Researcher: A phenylalanine sits on a strand of our target, the ester cyclase from Neoroseomonas eburnea, amid aliphatic and acidic residues. The binder is an antibody Fv, numbered sequentially along each chain.

Target: MARIRAAFPDWREEIEEVVFEADRIVVRYVSTGTQDGPFLDRPPSGAKVRVDGISIFRIADGRIAEQWCLIDDLAFFQQIRQGAG

Starting binder: VH: DVQLQESGPSLVKPSQTLSLTCSVTGDSIERGIWSWIRKFPGNRLEYMGFVILDNKVYYNPSLKSRISITRDTSKNQYYLDLNSVTTEDTATYYCANEYLEYWGQGTLVTVSA VL: DIVLTQSPATLSVTPGNSVSLSCRASQSVSNYLHWYQQKSHESPRLLIKYASTLESGIPSRFSGSGSGTDFTLSINSVETEDFGMYFCQQTNGSNMTFGGGTKLEIK

A model of the two together, with the target as the first chain:
Amino acid sequence: MARIRAAFPDWREEIEEVVFEADRIVVRYVSTGTQDGPFLDRPPSGAKVRVDGISIFRIADGRIAEQWCLIDDLAFFQQIRQGAG
Amino acid sequence: DVQLQESGPSLVKPSQTLSLTCSVTGDSIERGIWSWIRKFPGNRLEYMGFVILDNKVYYNPSLKSRISITRDTSKNQYYLDLNSVTTEDTATYYCANEYLEYWGQGTLVTVSA
Amino acid sequence: DIVLTQSPATLSVTPGNSVSLSCRASQSVSNYLHWYQQKSHESPRLLIKYASTLESGIPSRFSGSGSGTDFTLSINSVETEDFGMYFCQQTNGSNMTFGGGTKLEIK
């Protein structure tokens, strides 16, 4: 996470859908950013990325006790490789 | 033991940005789910959005173009910015945790010329 | 959005009597329906979660029932401290919504 924000200072993650189910919160979100720093041995490219993700949070005592997530890494790396888009 | 307190201006002019701070004591905000809710004149409640771990934000679709919720874990605070306000944004604003067990006292914000 | 309709809008009761407050959802919310009390000049307080589970510290004269689209908050033997607003909230959809509230007032 800190490494992504160093390379993508405008990195933001916005929830598009949320589902509450018992002690679970399921979020589908979109991460966006512009590559303004080096990342994965690539120089800053100005590439704009849009990456989908899903996280499942288990809540206990008003806090996140567990998290599972899946991120579309293939789309992310393809957008970086293609450079400025 | 957990306490939330809203702070910010009580009067904002139309077209300006309404900015509020929620200060949390008694627990860390790092792993919590931190919400903003508002109550309009006439007692209608509206869920505005929340921020969660890794700064993922949920916004009520009706506010999505105007709202920003952020947090600063080093200050144990989270924030509401609502852009381009109108008189229809006059409400009492509450911060709360996600299960709404703990609420701040609320702060009335009036939008008036 | 899932619309929650609370009825009646105002309910007048003499302390000691029992009342029931209704919340109706525009589509099924399963049991993901919660009840809050808000007294004058106070913040809302969670009473009932998941339709029927009493929140810790809430008096046993409060109870909740229902599922799907029809929900009821019951107060057995209303006390003077119970007067105020009552709101339902659903968390089964992609957008969390509140009902319009029921004002419980002294008759």

Modeller: That is target F20, which meets both CDR3 loops. Every structure and binding verdict here comes from computation, not measurement.

Researcher: What is the predicted effect of heavy-chain I52V+Y58P?

Modeller: Negative, strongly, and no reliable pose emerges. In the incumbent, our best design so far, these CDR-H2 residues cover hydrophobic spots: I52 meets target F57 and I64, and Y58 meets target I15 and V18. Both side chains shrink, and proline may distort the backbone.

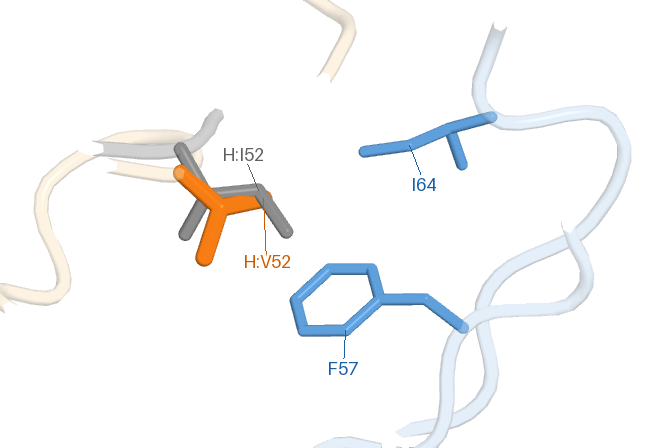
Heavy-chain I52V near target F57 and I64, with the old side chain gray, the new orange and target residues blue. Here and below, any dashes link polar atoms that lie close in one sampled model; the text counts only contacts that most of the models share.

Researcher: Does heavy-chain R31I with light-chain Y50L+G93D improve recognition?

Modeller: No, predicted recognition worsens greatly. The incumbent's R31, in CDR-H1, pairs backbones with target I64, Y50 hydrogen-bonds to target A22, and G93 grazes target V18. Leucine cannot make that side-chain bond, but without a trustworthy pose the cause stays open.

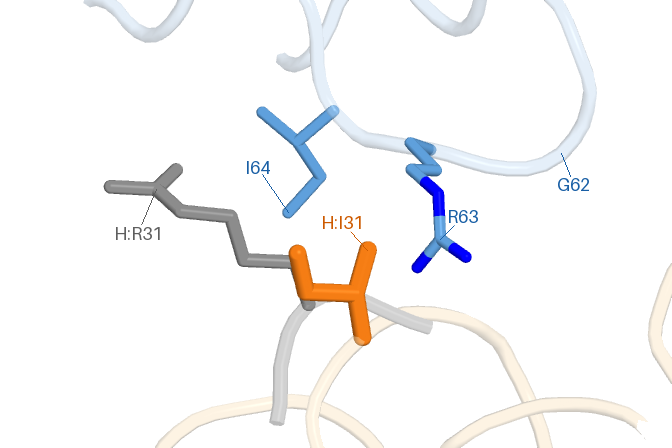
Heavy-chain R31I near target G62, R63 and I64.

Researcher: What does heavy-chain R31L+D54F+Y58V do to the interaction?

Modeller: It is predicted to loosen sharply, leaving the placement uncertain. D54, in CDR-H2, hydrogen-bonds through its backbone to target R5. Phenylalanine removes a negative charge near that arginine, while valine probably covers less of target I15 and V18.

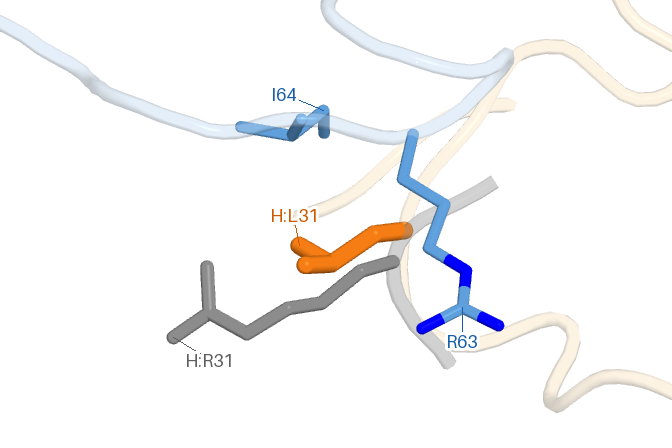
Heavy-chain R31L, laid onto the earlier design's pose, near target R63 and I64.

Researcher: What is the effect of heavy-chain D54E+Y58V with light-chain Y50H?

Modeller: Strongly negative in the prediction, with no dependable pose. The acid near target R5 remains, so the tyrosines lost from target I15, V18 and A22 are plausible suspects.

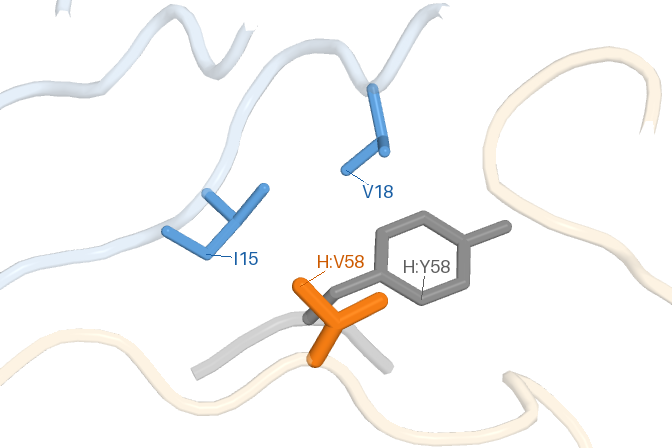
Heavy-chain Y58V near target I15 and V18.

Researcher: Does heavy-chain R31L+I33L+Y59R improve recognition?

Modeller: No, predicted recognition is about the same. L31 keeps the backbone bond to target I64, which needs no arginine. Residue 33, in CDR-H1, shifts from target I25 and I59 to F20. R59 turns a CDR-H2 contact with target E14 into a salt bridge, while heavy-chain V57 loses touch with E14. We keep the starting design.

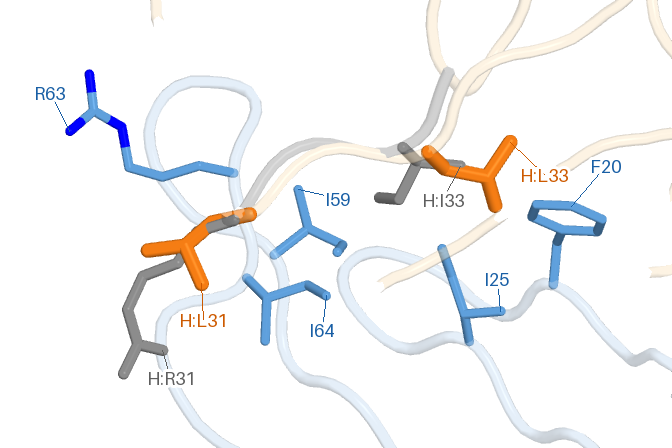
Heavy-chain R31L+I33L near target F20, I25, I59, R63 and I64.

Researcher: What does heavy-chain V57I+E98D do to the interaction?

Modeller: It loosens greatly in the model, which finds no convincing pose. V57, in CDR-H2, pairs backbones with target E13 and I15, and E98, in CDR-H3, touches target F20. Extra bulk might disturb the pairing, or a shorter acid might suit the ring poorly.

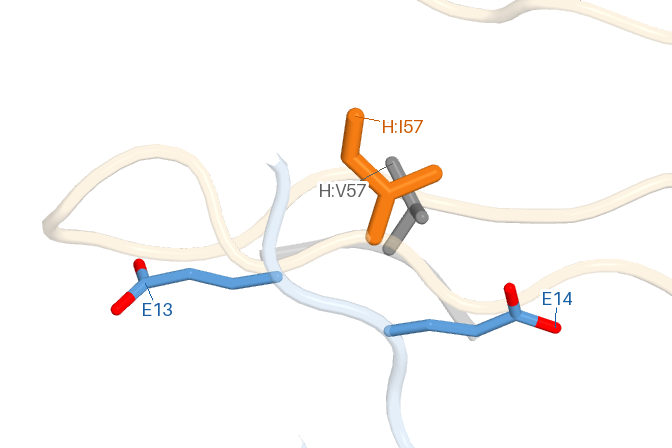
Heavy-chain V57I near target E13 and E14.

Researcher: What is the effect of heavy-chain D54E+K56L with light-chain Y32K?

Modeller: Strongly positive, by prediction, and this becomes the incumbent. Residue 56, in CDR-H2, gives up its salt bridge to target E13, keeps touching E13, I15 and Y29, and adds F57. Leucine plausibly suits that largely hydrophobic patch. In CDR-L1, K32 replaces a hydrogen bond to target E21 with a salt bridge and also bonds to F20's backbone. E54 trades target R5 for M1. The three mutations share the credit.

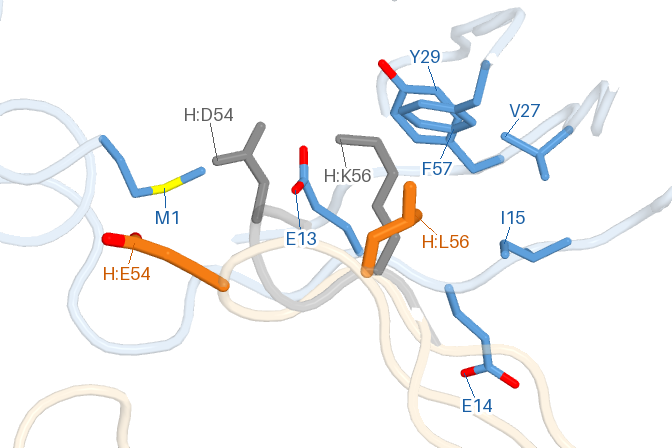
Heavy-chain K56L+D54E near target M1, E13, I15, Y29 and F57.

Researcher: Does heavy-chain G32Q+L53Y+Y58L improve recognition?

Modeller: No, predicted recognition worsens. Q32, in CDR-H1, gains contact with target G62 and R63. Residue 53, in CDR-H2, stays against target F57 but exchanges I64 for a hydrogen bond to Q67. However, L58 loses target V18, and heavy-chain framework K64 loses its salt bridge to target E16. The new contacts apparently fail to compensate.

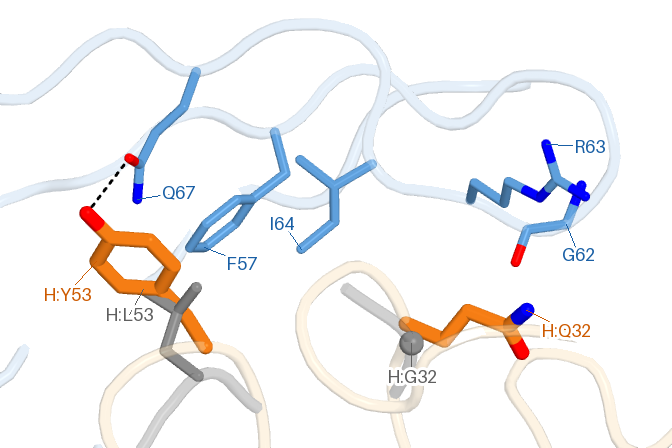
Heavy-chain L53Y+G32Q near target F57, G62, R63, I64 and Q67.

Researcher: What does heavy-chain I52D+L53N+L56W do to the interaction?

Modeller: The model has it loosening severely, without a settled pose. All three original side chains touch target F57. Two turn polar and one grows much larger, probably a poor match for that hydrophobic surface.

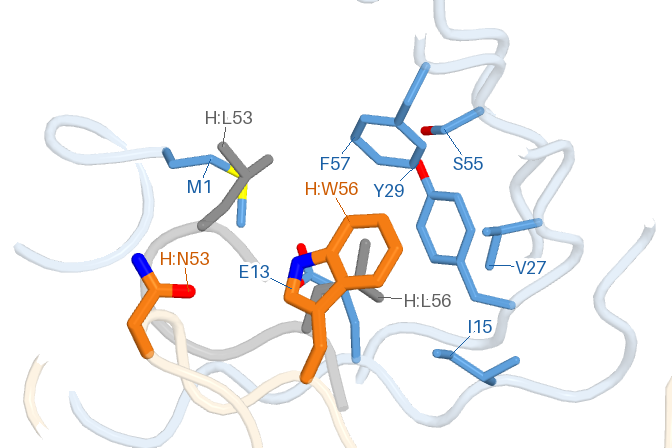
Heavy-chain L56W+L53N near target E13, I15, Y29 and F57.

Researcher: What is the effect of heavy-chain Y58G+Y99Q with light-chain K32R?

Modeller: Strongly negative, as computed, and the pose is unresolved. The incumbent's Y99, in CDR-H3, touches target F20 and I59 and bonds to A22's backbone. Arginine preserves the charge facing target E21, so losing the rings at 58 and 99 seems the likelier cause.

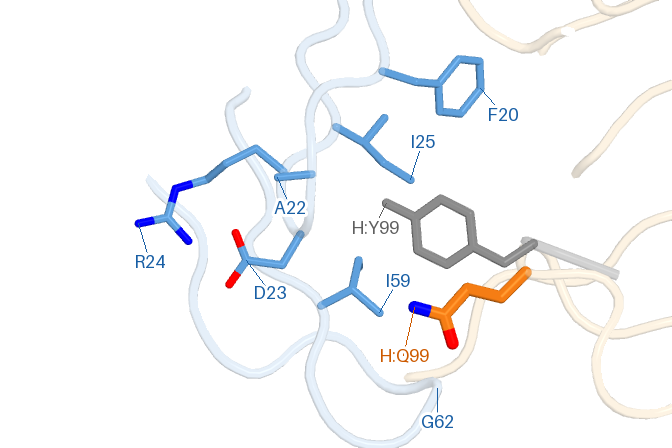
Heavy-chain Y99Q near target F20, A22, I25 and I59.

Researcher: Does heavy-chain V57R+E98L with light-chain K32E improve recognition?

Modeller: No, modelled recognition declines. E32 puts a negative charge beside target E21, replacing a salt bridge with likely repulsion. R57 keeps the backbone bond to target I15 but loses the one to E13. L98 adds target I25 to its F20 contact, a gain the losses may mask.

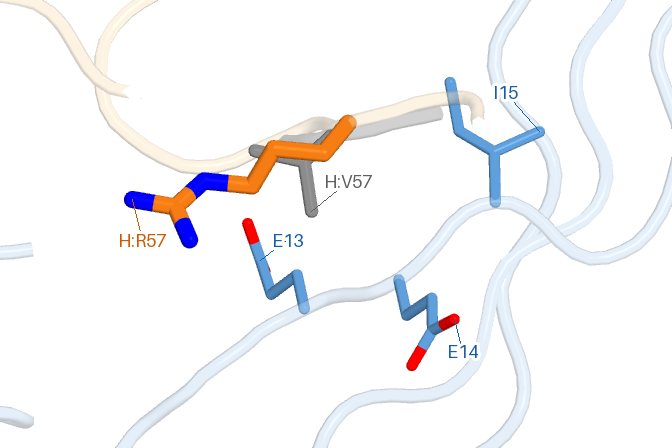
Heavy-chain V57R near target E13, E14 and I15.

Researcher: What does heavy-chain E98L with light-chain G93A do to the interaction?

Modeller: It is predicted to tighten, giving a new incumbent. L98 again reaches target F20 and I25, likelier partners for leucine than for an acid. A93, in CDR-L3, makes no lasting contact, but neighbouring S94 gains a bond to target V18's backbone, so either mutation may contribute. Some contacts go, including heavy-chain Y99's bond to target A22.

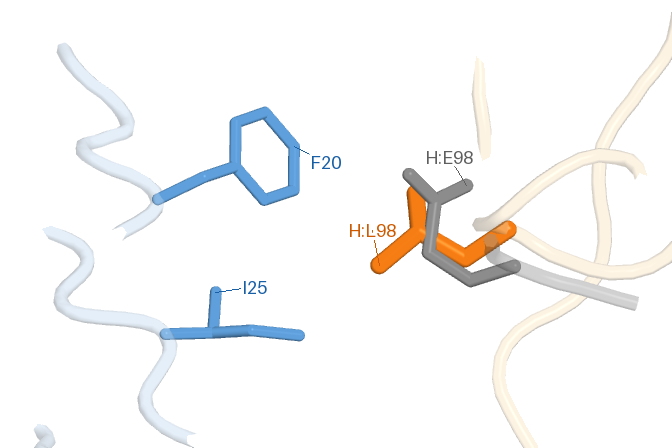
Heavy-chain E98L near target F20 and I25.

Researcher: What is the effect of heavy-chain Y99M with light-chain M96Q?

Modeller: Neutral in the prediction, so the incumbent stays. Residue 99 lets go of target F20, I25 and I59, while residue 96, in CDR-L3, still touches F20. Light-chain Y50 regains target A22, but the contacts hardly explain why so little changes.

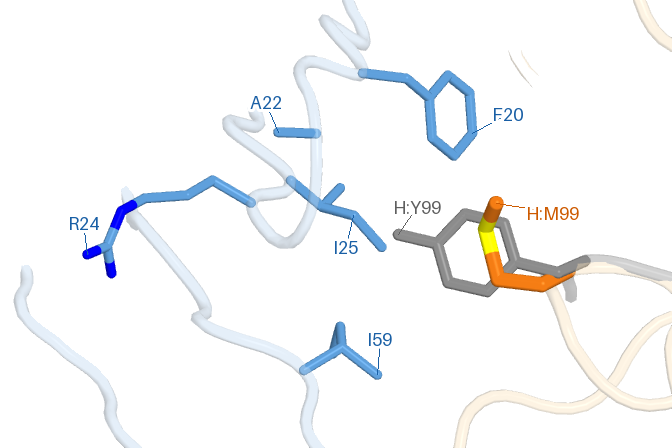
Heavy-chain Y99M near target F20, I25 and I59.

Researcher: Does heavy-chain E30S+L53G+Y99M improve recognition?

Modeller: No, predicted recognition is essentially unaffected. Residue 30, in CDR-H1, has no stable contact either way. G53 abandons target F57 and I64, and M99 keeps only F20. Heavy-chain D27 and R31 gain contact with target R63, perhaps compensating, although R31 brings a like charge.

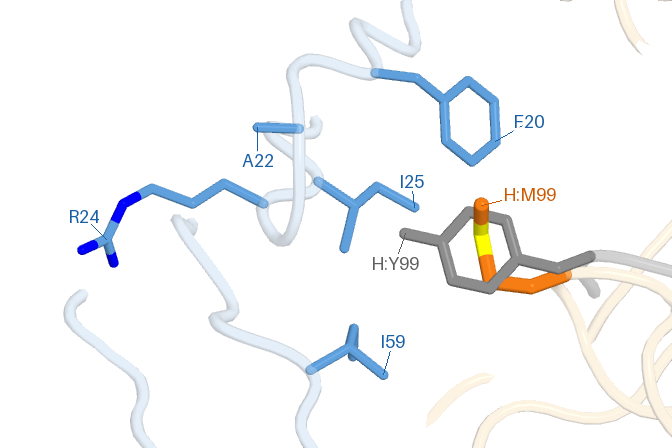
Heavy-chain Y99M near target F20, A22, I25 and I59.

Researcher: What does heavy-chain R31L with light-chain M96Q do to the interaction?

Modeller: Nothing notable; the modelled interaction holds. L31 retains its backbone bond to target I64 and Q96 stays against target F20, although heavy-chain Y99 slips off that ring. Both mutated positions appear tolerant.

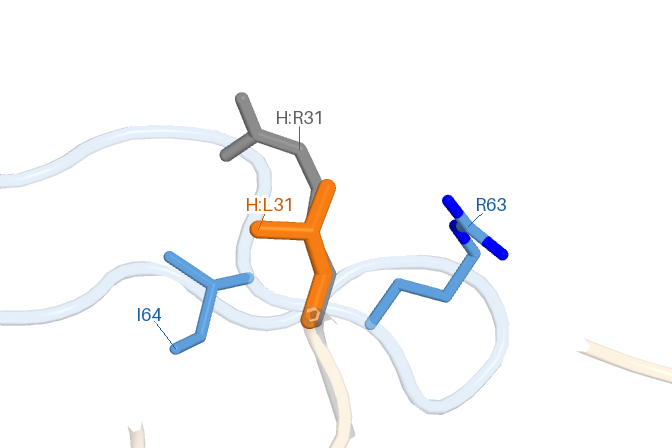
Heavy-chain R31L near target R63 and I64.

Researcher: What is the effect of heavy-chain Y99M+E101G?

Modeller: Neutral, as modelled. M99 retains only target I59, and residue 101, in CDR-H3, has no persistent contact before or after. Methionine's partners vary between designs, suggesting a loose fit at 99.

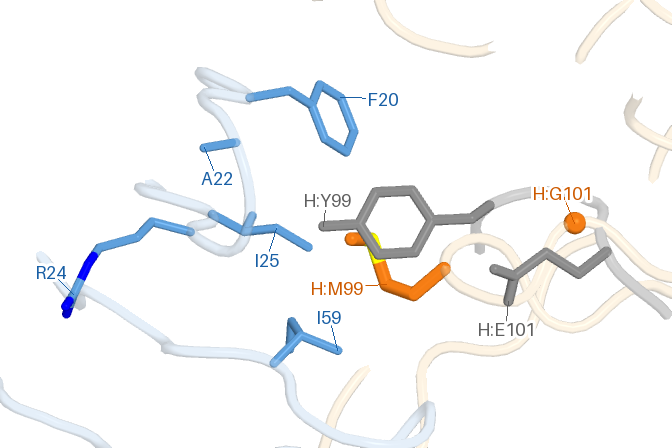
Heavy-chain Y99M+E101G near target F20, I25 and I59.

Researcher: Which design is best overall?

Modeller: The incumbent, carrying heavy-chain D54E+K56L+E98L and light-chain Y32K+G93A. It is predicted to bind far better than the start, with a confident interface in which E54 now forms a salt bridge to target R5.

Its sequence: VH: DVQLQESGPSLVKPSQTLSLTCSVTGDSIERGIWSWIRKFPGNRLEYMGFVILENLVYYNPSLKSRISITRDTSKNQYYLDLNSVTTEDTATYYCANLYLEYWGQGTLVTVSA VL: DIVLTQSPATLSVTPGNSVSLSCRASQSVSNKLHWYQQKSHESPRLLIKYASTLESGIPSRFSGSGSGTDFTLSINSVETEDFGMYFCQQTNASNMTFGGGTKLEIK

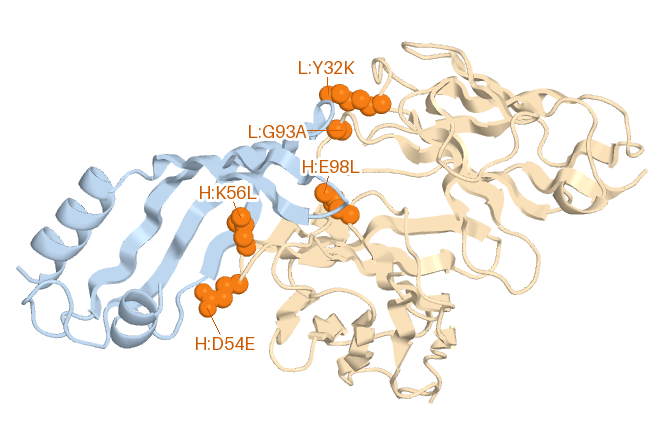
The whole final complex, target pale blue and binder pale orange, with side chains that differ from the start as orange spheres.

Researcher: What does this target want from a binder?

Modeller: The predictions favor hydrophobic cover on two patches, though no mutation appears alone. Heavy-chain L98 meets target F20 and I25, while heavy-chain I52, L56 and Y58 cover the patch around target I15, Y29 and F57. Heavy-chain V57 adds backbone pairing. Around these, complementary charges fit: light-chain K32 for target E21, heavy-chain K64 for target E14 and E16, and heavy-chain E54 and D27 for target R5 and R63.

Leucine at heavy-chain 31, methionine at heavy-chain 99 and glutamine at light-chain 96 look tolerable. The predictions argue against an acid facing target E21 and against replacing heavy-chain I52, V57 or Y58, since every design that does so fares worse.